# A minibinder at a sheet edge of beta-galactosidase

The target, from a Pseudomonadota beta-galactosidase and possibly a single domain of it: MAHLRPLDGTPTRGGVFFKGNLHVDSPGDVYVDMADWDKGYLWVNGRLLGRYWRIGPQQRLYCPGPWLKAGDNEVMVLDLHRHVAGRIRAAAHLHRENA

The starting 94-residue minibinder: SFQILLQEVYIRREGDKWRGRHRIEASRGDLERIAERIRAIMRATGLKYRVEIEGDDVVLELEAESLEEVLNVIARVISSVSDKDSPMVRVFID

In silico complex, binder last:
Amino acid sequence: MAHLRPLDGTPTRGGVFFKGNLHVDSPGDVYVDMADWDKGYLWVNGRLLGRYWRIGPQQRLYCPGPWLKAGDNEVMVLDLHRHVAGRIRAAAHLHRENA
Amino acid sequence: SFQILLQEVYIRREGDKWRGRHRIEASRGDLERIAERIRAIMRATGLKYRVEIEGDDVVLELEAESLEEVLNVIARVISSVSDKDSPMVRVFID
């Protein structure tokens, strides 16, 4: 699970870049869950994974395993509706919520 | 490692192309090094671009065929020049 923070500064009109890290123990293909975000773009280690939209069809973004490394992986998010940073989780499969 | 004070990004569609403008205000001692790093990134893209120093700003202008191309390059620039203490980057997309 990764927690992002904005690149220092006060929220303003327009989109905001957030920068942080995603920890991965054993790199492989993953799906990155952007459900806590509104609408925008996600990069991992400088590579654009795609566009997400909370109310649209693409709330998870595929990341090829070769684009990841064990340990910290740089994550950048541009969210067009500027909010407090959300959580980012990565899993090898689509994960079912279960208690 | 750069003393960056402000970053702003403006993106708009112009005809069948997309144009981005990324303004980076930094301390005077850092301006040339920032510009050189941006030029190196831009040369690898093959895109039409211009990098200039204007006062205390390094200004990148670039042109691409899609919004995603502009954003991908600008994200790469931000990643390269910014650190955890750099100011918020505001982005305006028209």
């Amino acid at each position: 699970m990764a927690h992002l923070r904005p690149l220092d500064g006060t929220p303003t009109r327009g989109g905001v870049f957030f920068k942080g890290n995603l920890h991965v123990d054993s790199p492989g293909d993953v799906y990155v869950d952007m459900a806590d975000w509104d609408k925008g773009y996600l990069w991992v280690n400088g590579r654009l994974l795609g566009r997400y939209w909370r109310i649209g069809p693409q709330q998870r973004l595929y990341c090829p395993g070769p684009w990841l490394k064990a340990g910290d992986n740089e994550v950048m998010v541009l969210d067009l509706h500027r909010h407090v940073a959300g959580r980012i989780r990565a899993a090898a499969h689509l994960h079912r919520e279960n208690a | 490692s750069f003393q960056i004070l402000l970053q702003e990004v403006y993106i708009r569609r112009e005809g069948d192309k997309w144009r981005g403008r990324h303004r980076i205000e930094a301390s005077r001692g850092d301006l040339e090094r920032i510009a050189e790093r941006i030029r190196a990134i831009m040369r690898a893209t093959g895109l039409k671009y211009r990098v200039e120093i204007e006062g205390d700003d390094v200004v990148l202008e670039l042109e691409a065929e899609s919004l995603e191309e502009v954003l991908n390059v600008i994200a790469r620039v931000i990643s390269s020049v910014s650190d955890k203490d750099s100011p918020m980057v505001r982005v305006f997309i028209d």

The site is a β-sheet edge and the face beside it. Binder strand 5 pairs with the backbone of target G15 and F17, while binder helix 2 covers a hydrophobic patch formed by target F17, Y41, W43, M76 and L78. All structures and binding outcomes here are computed, not measured. Each mutant is made from, and compared with, the template: the best design up to that point.

## The edge strand and the helix beside it

With P87L/M88Q, the modelled interface improves, and the mutant becomes the template. Binder P87 has no lasting contact, whereas L87 pairs with the backbone of target K19 and lies against that residue. Proline lacks an amide hydrogen, so replacing it plausibly lets the strand pairing extend. Q88 keeps methionine's contact with target V16 and adds F18 as the binder repositions.

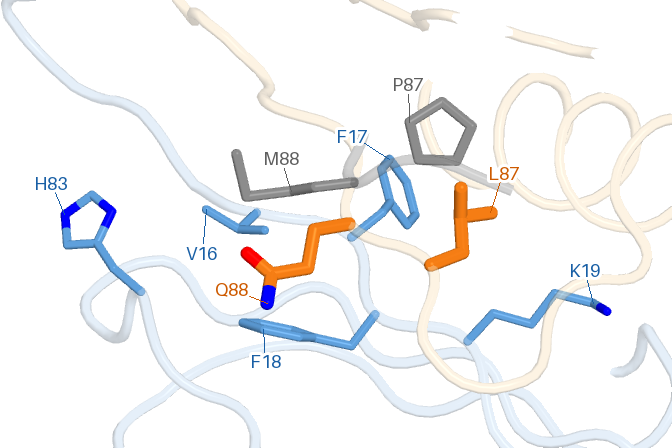
P87L/M88Q near target V16, F18 and K19, with the old binder overlaid on the new pose; old side chains are gray, new ones orange and target residues blue. Here and below, any dashes link polar atoms that lie close in one sampled model; the text follows the consensus of the predictions, so the two can differ.

A75L/V91W ranks far worse and is dropped. In the template, binder A75 meets target F17 and W43, and V91 sits against G15, F17 and L78. The mutant cannot be placed reliably on the target. Both side chains grow, so crowding is a reasonable inference, though either could be responsible.

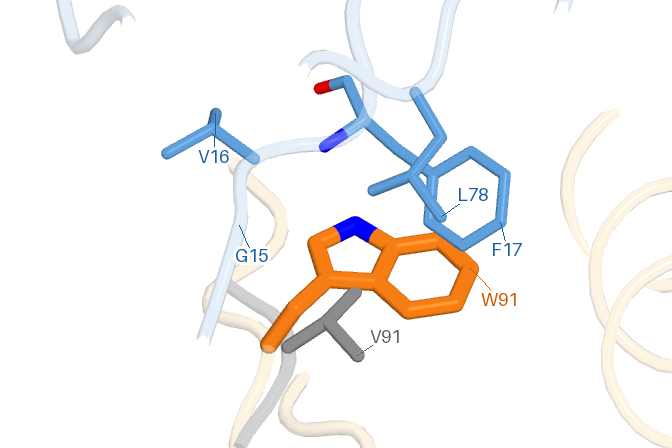
V91W beside target G15, F17 and L78, with the mutant overlaid on the template's pose.

R12S/A75P also ranks far below the template. Again, no dependable binding arrangement emerges. Binder R12 has no persistent target contact to lose, so suspicion falls on P75: proline interrupts helical hydrogen bonding, here just where the helix crosses target F17 and W43.

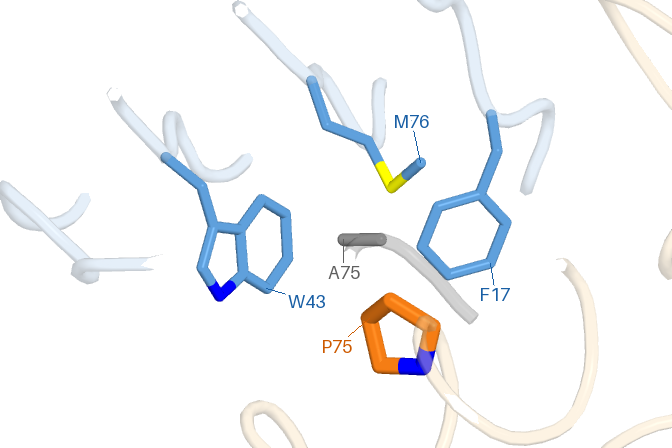
A75P beside target F17, W43 and M76.

D83N/V91K leaves the ranking essentially unchanged, and the template stays. Binder position 83 gives up a faint contact with target K19, and K91 keeps none of valine's contacts. The binder moves, losing the backbone bonds from its V89 and I93 to target F17 and R13, as well as A75's contact with F17. These losses do not explain the level outcome.

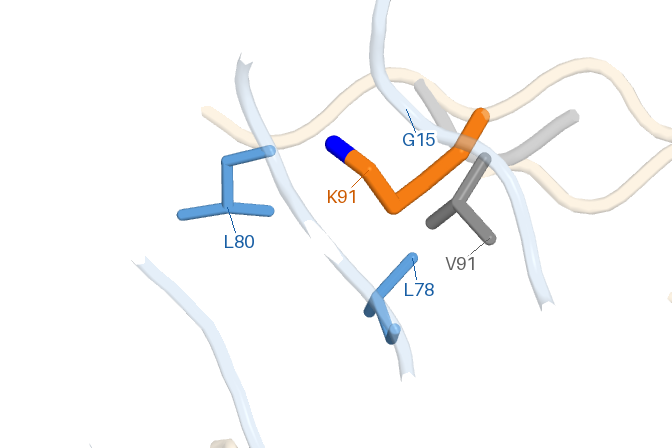
V91K near target G15, L78 and L80, with the old binder overlaid on the new pose.

D85P/R90P ranks better and is carried forward. Binder D85 hydrogen-bonds to target N21, and P85 does so through its backbone. Position 90 only grazes target G15 and V16 before and after, while binder S82 loses its bond to K19. The contacts show no obvious gain, but the prolines may hold the loop and strand nearer their bound shape.

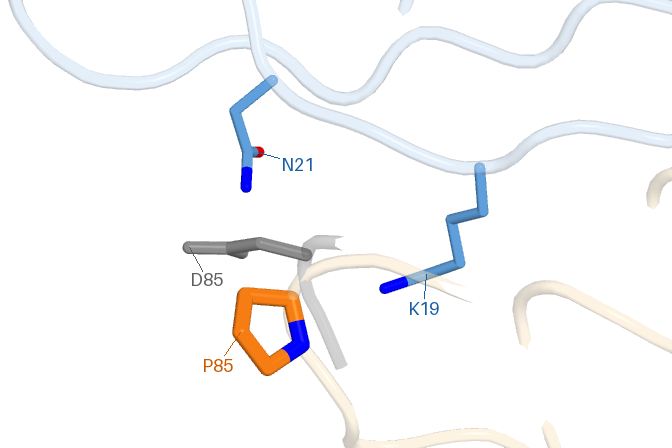
D85P beside target K19 and N21.

## The hydrophobic patch and its margins

The modelled interface deteriorates sharply with L71V/I78Y, which is set aside. Binder V71 still reaches target Y41, W43 and L78, but Y78 trades isoleucine's contact with F17 for K19, keeping M76. Binder S82 regains its bond to K19, while K84, P85 and L87 lose theirs to K19 and N21. The bulky tyrosine may disturb this end of the strand pairing, or the shorter valine may fill the patch less well.

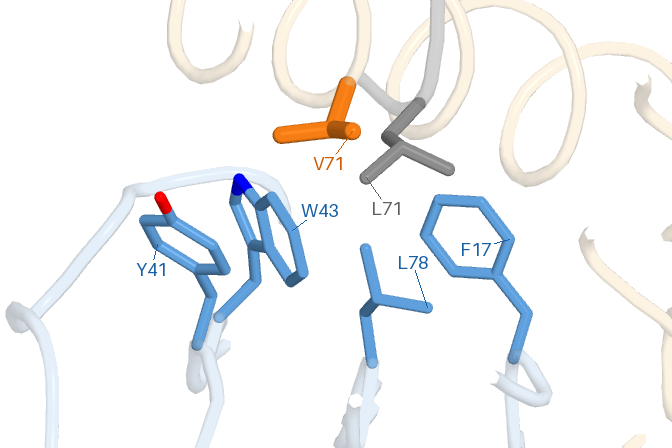
L71V among target F17, Y41, W43 and L78.

D56N/A75V improves the modelled interface and gives the next template. Binder position 56 stays clear of the target. A75, by now touching only target W43, becomes a valine that reaches F17, W43 and M76. Two added methyl groups probably fill spare room among these nonpolar side chains, making A75V the likelier source of the gain.

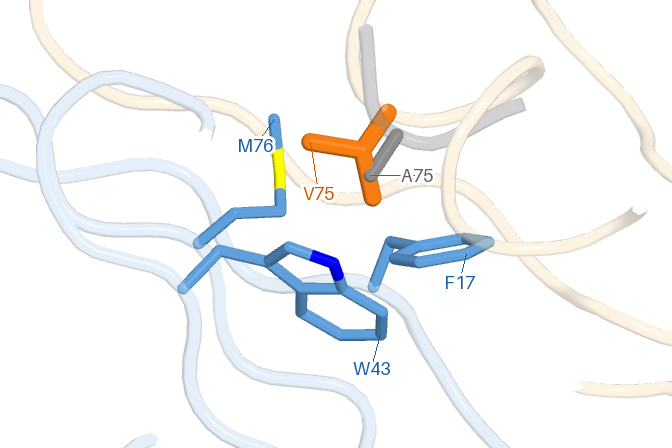
A75V among target F17, W43 and M76.

Q88M/V89W ranks worse and is not kept. Binder residue 88 moves from target F18 to V16, and W89 retains the backbone pairing with F17 while adding side-chain contact with F17 and K19. However, the binder settles differently: its E68 leaves target Y41, and K84 and P85 lose their bonds to K19 and N21. Accommodating the large ring may cost more than it brings.

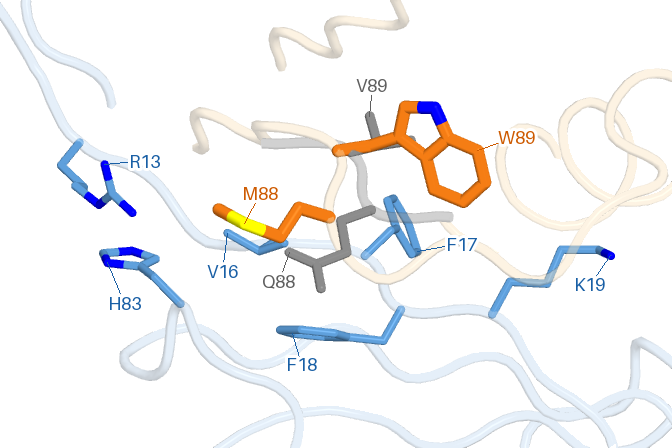
Q88M/V89W along target V16, F17, F18 and K19.

For Y10E/V75I the ranking falls steeply, so V75 remains. Binder position 10 engages the target in neither form. I75 keeps valine's partners and adds target G46, while binder I93 loses touch with G14. One more carbon may overfill the space, consistent with the earlier leucine mutant, although an effect of E10 on the binder's own sheet cannot be excluded.

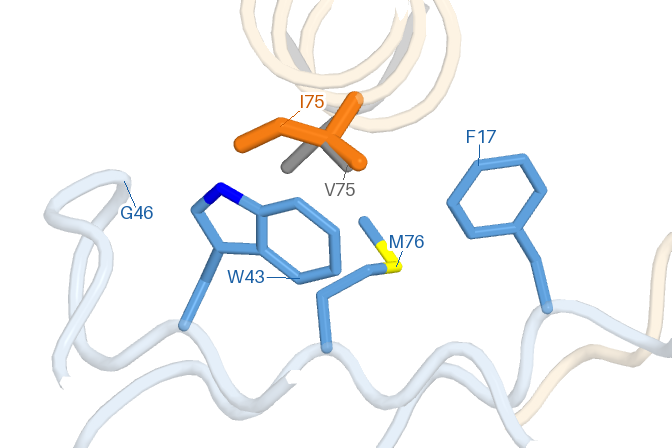
V75I among target F17, W43, G46 and M76.

R50Y/L87F makes the modelled interface deteriorate and is discarded. Binder position 50 remains unengaged, and F87 reproduces leucine's backbone pairing and contact with target K19. The ring finds no new partner, and binder I93 again parts from target G14, but the contacts give little further explanation.

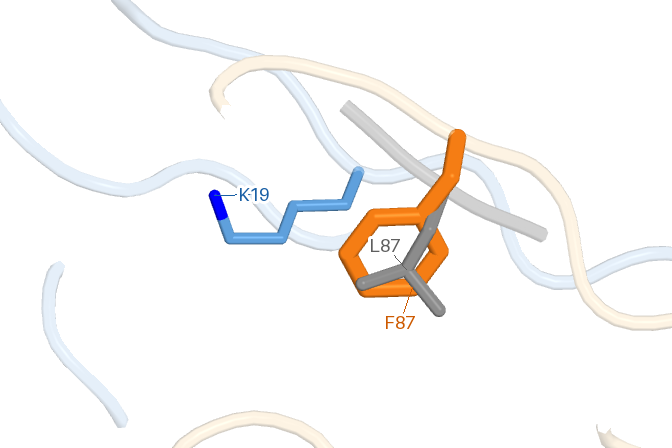
L87F beside target K19.

L71Q/Q88H ranks much worse, leaving the template in place. Binder Q71 keeps leucine's neighbours, target Y41, W43 and L78, and H88 adds V16 to the F18 contact. Binder V91 also gains V16, but E68 loses Y41. A polar amide is costly to bury among hydrophobic residues, which could account for the decline despite the added contacts.

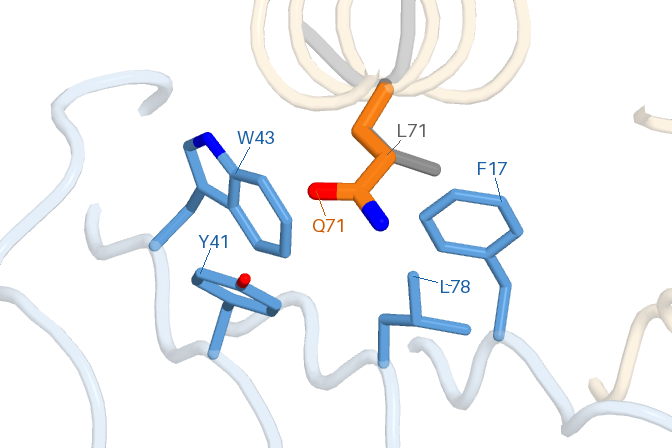
L71Q among target F17, Y41, W43 and L78.

## The binder's sheet and the target's N-terminal segment

I93V/D94Y ranks better and is adopted. Binder I93 rests against target G14, whereas V93 pairs with the backbone of T12. Previously unengaged, position 94 now lays a tyrosine against target L7 and P11. Binder Y10 and F92 gain contacts with target P11 and T12 respectively, and binder R12 forms a salt bridge with target D8. Together the substitutions seem to recruit this loop, whose leucine and proline offer good surfaces for aromatic rings.

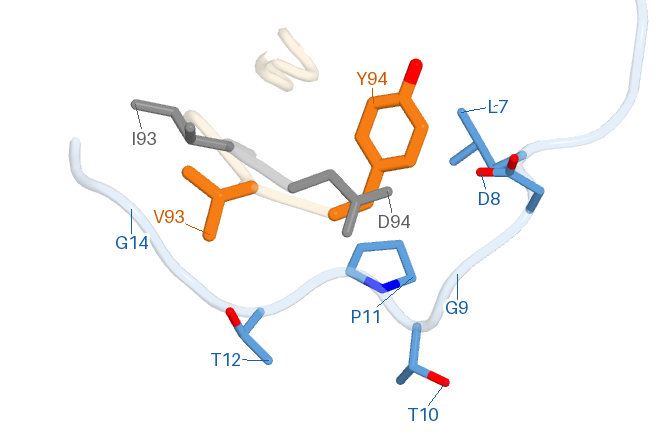
I93V/D94Y along target L7, D8, P11, T12 and G14.

R50E/E52G ranks about level and is not retained. Binder E50 contacts target L4, which arginine merely brushed, while G52 loses glutamate's contact with it. Binder R12 and R19 reach target L7, and R12 bonds to the D8 backbone. The gains and losses may simply offset one another.

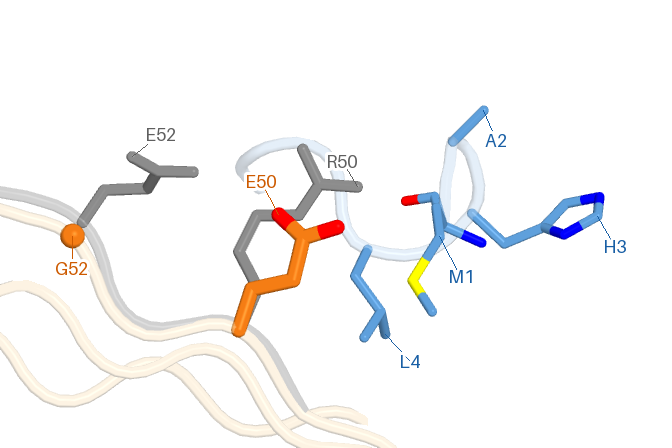
R50E/E52G near target H3 and L4.

With E54I/V59Y the modelled interface holds steady, as does the template. Both binder positions touch target L4 before and after. Isoleucine and tyrosine might seem good partners for a leucine, but this one lies near the chain's end and may be too exposed or mobile to reward them.

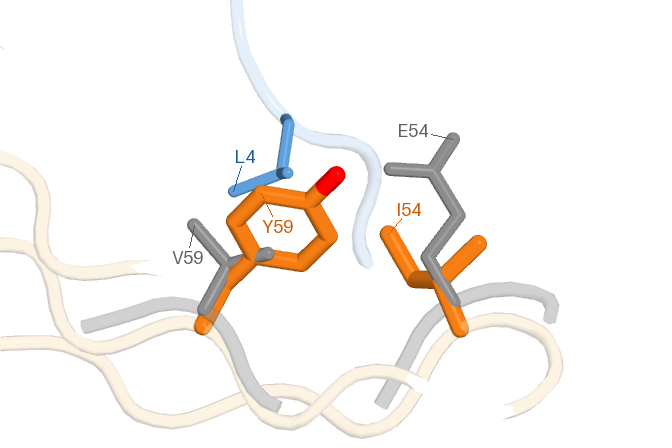
E54I/V59Y beside target L4.

## The N-terminal loop and the patch together

Under R21Y/L71I, the modelled interface deteriorates greatly, and the mutant is dropped. Binder R21 bonds to the backbone of target R5 and touches L7; Y21 instead lies against L4 and R5. I71 exchanges target Y41 for F17, keeping W43 and L78. The binder's R12 salt bridge and F92 contact with target T12 also disappear. Isoleucine branches closer to the backbone than leucine and may fit the patch poorly, though Y21 could share the blame.

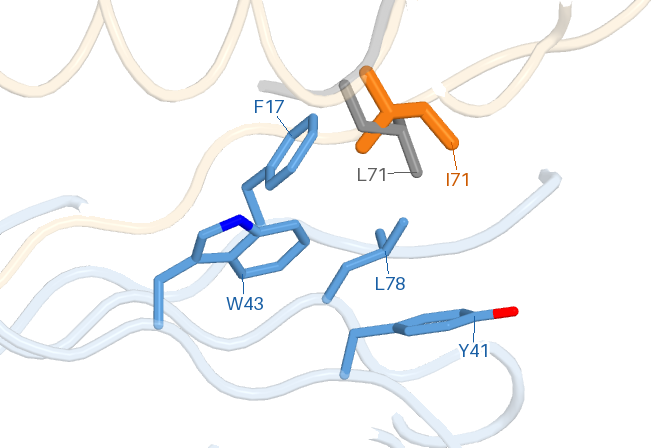
L71I among target F17, Y41, W43 and L78.

Y10M/S82D makes no appreciable difference to the ranking and is left behind. Binder M10 loses tyrosine's contacts with target L7 and P11, and D82 bonds to K19 through the backbone where serine lay against it. Binder V89 gains contact with target F17, while F92 leaves T12. Y10 appears dispensable, unless the other changes compensate.

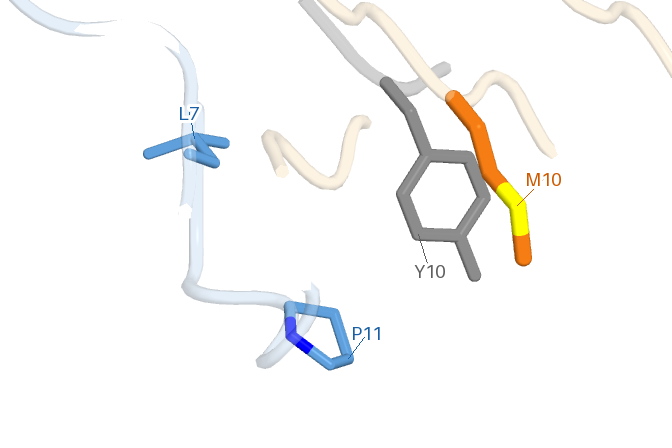
Y10M near target L7 and P11.

R21I/I74A ranks much like the template, which is kept. Binder I21 loses the bond to target R5 and scarcely reaches L7, A74 still touches target F17, and binder R50 gains L4. The arginine's bond thus seems inessential, pointing to L71I, or to the tyrosine itself, as the trouble in R21Y/L71I.

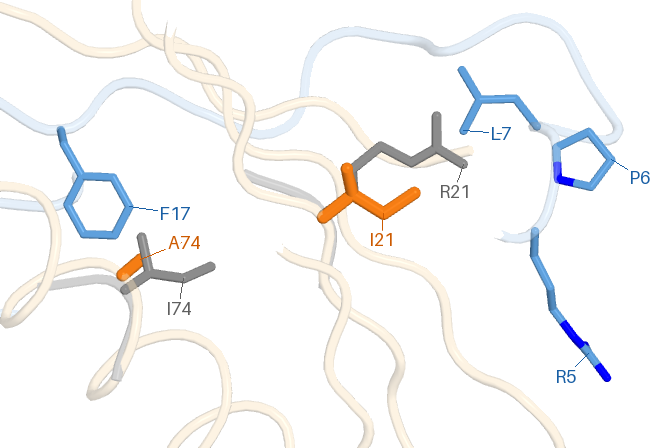
R21I/I74A with target R5, P6, L7 and F17.

## The assembled interface

The best design overall carries D56N/A75V/D85P/P87L/M88Q/R90P/I93V/D94Y. It ranks far better than the start, and its interface is predicted with confidence.

Its sequence is: SFQILLQEVYIRREGDKWRGRHRIEASRGDLERIAERIRAIMRATGLKYRVEIEGNDVVLELEAESLEEVLNVIVRVISSVSDKPSLQVPVFVY

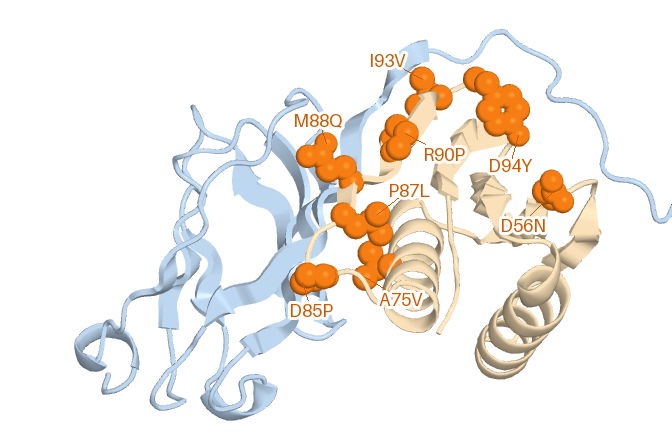
The final complex, with the target pale blue, the binder pale orange and side chains that differ from the start as orange spheres.

The predictions favor a long edge strand, with binder L87, V89, V91 and V93 pairing along the target backbone from K19 to T12. Position 87 suits leucine, which has the amide hydrogen that proline lacks. Prolines at binder 85 and 90, glutamine at 88 and a tyrosine at 94 against target L7 and P11 all accompany gains.

Over target F17, Y41, W43, M76 and L78, the models prefer closely sized aliphatic side chains: binder L71, V75 and I78, flanked by hydrogen bonds from binder N72 to target W43 and binder S79 to target E74. Contacts around target L4 appear more forgiving.

The predictions argue against replacing binder L71, putting proline or anything larger than valine at 75, and adding aromatic bulk at 78, 87, 89 or 91. Since every mutant pairs two substitutions, these individual preferences remain inferences.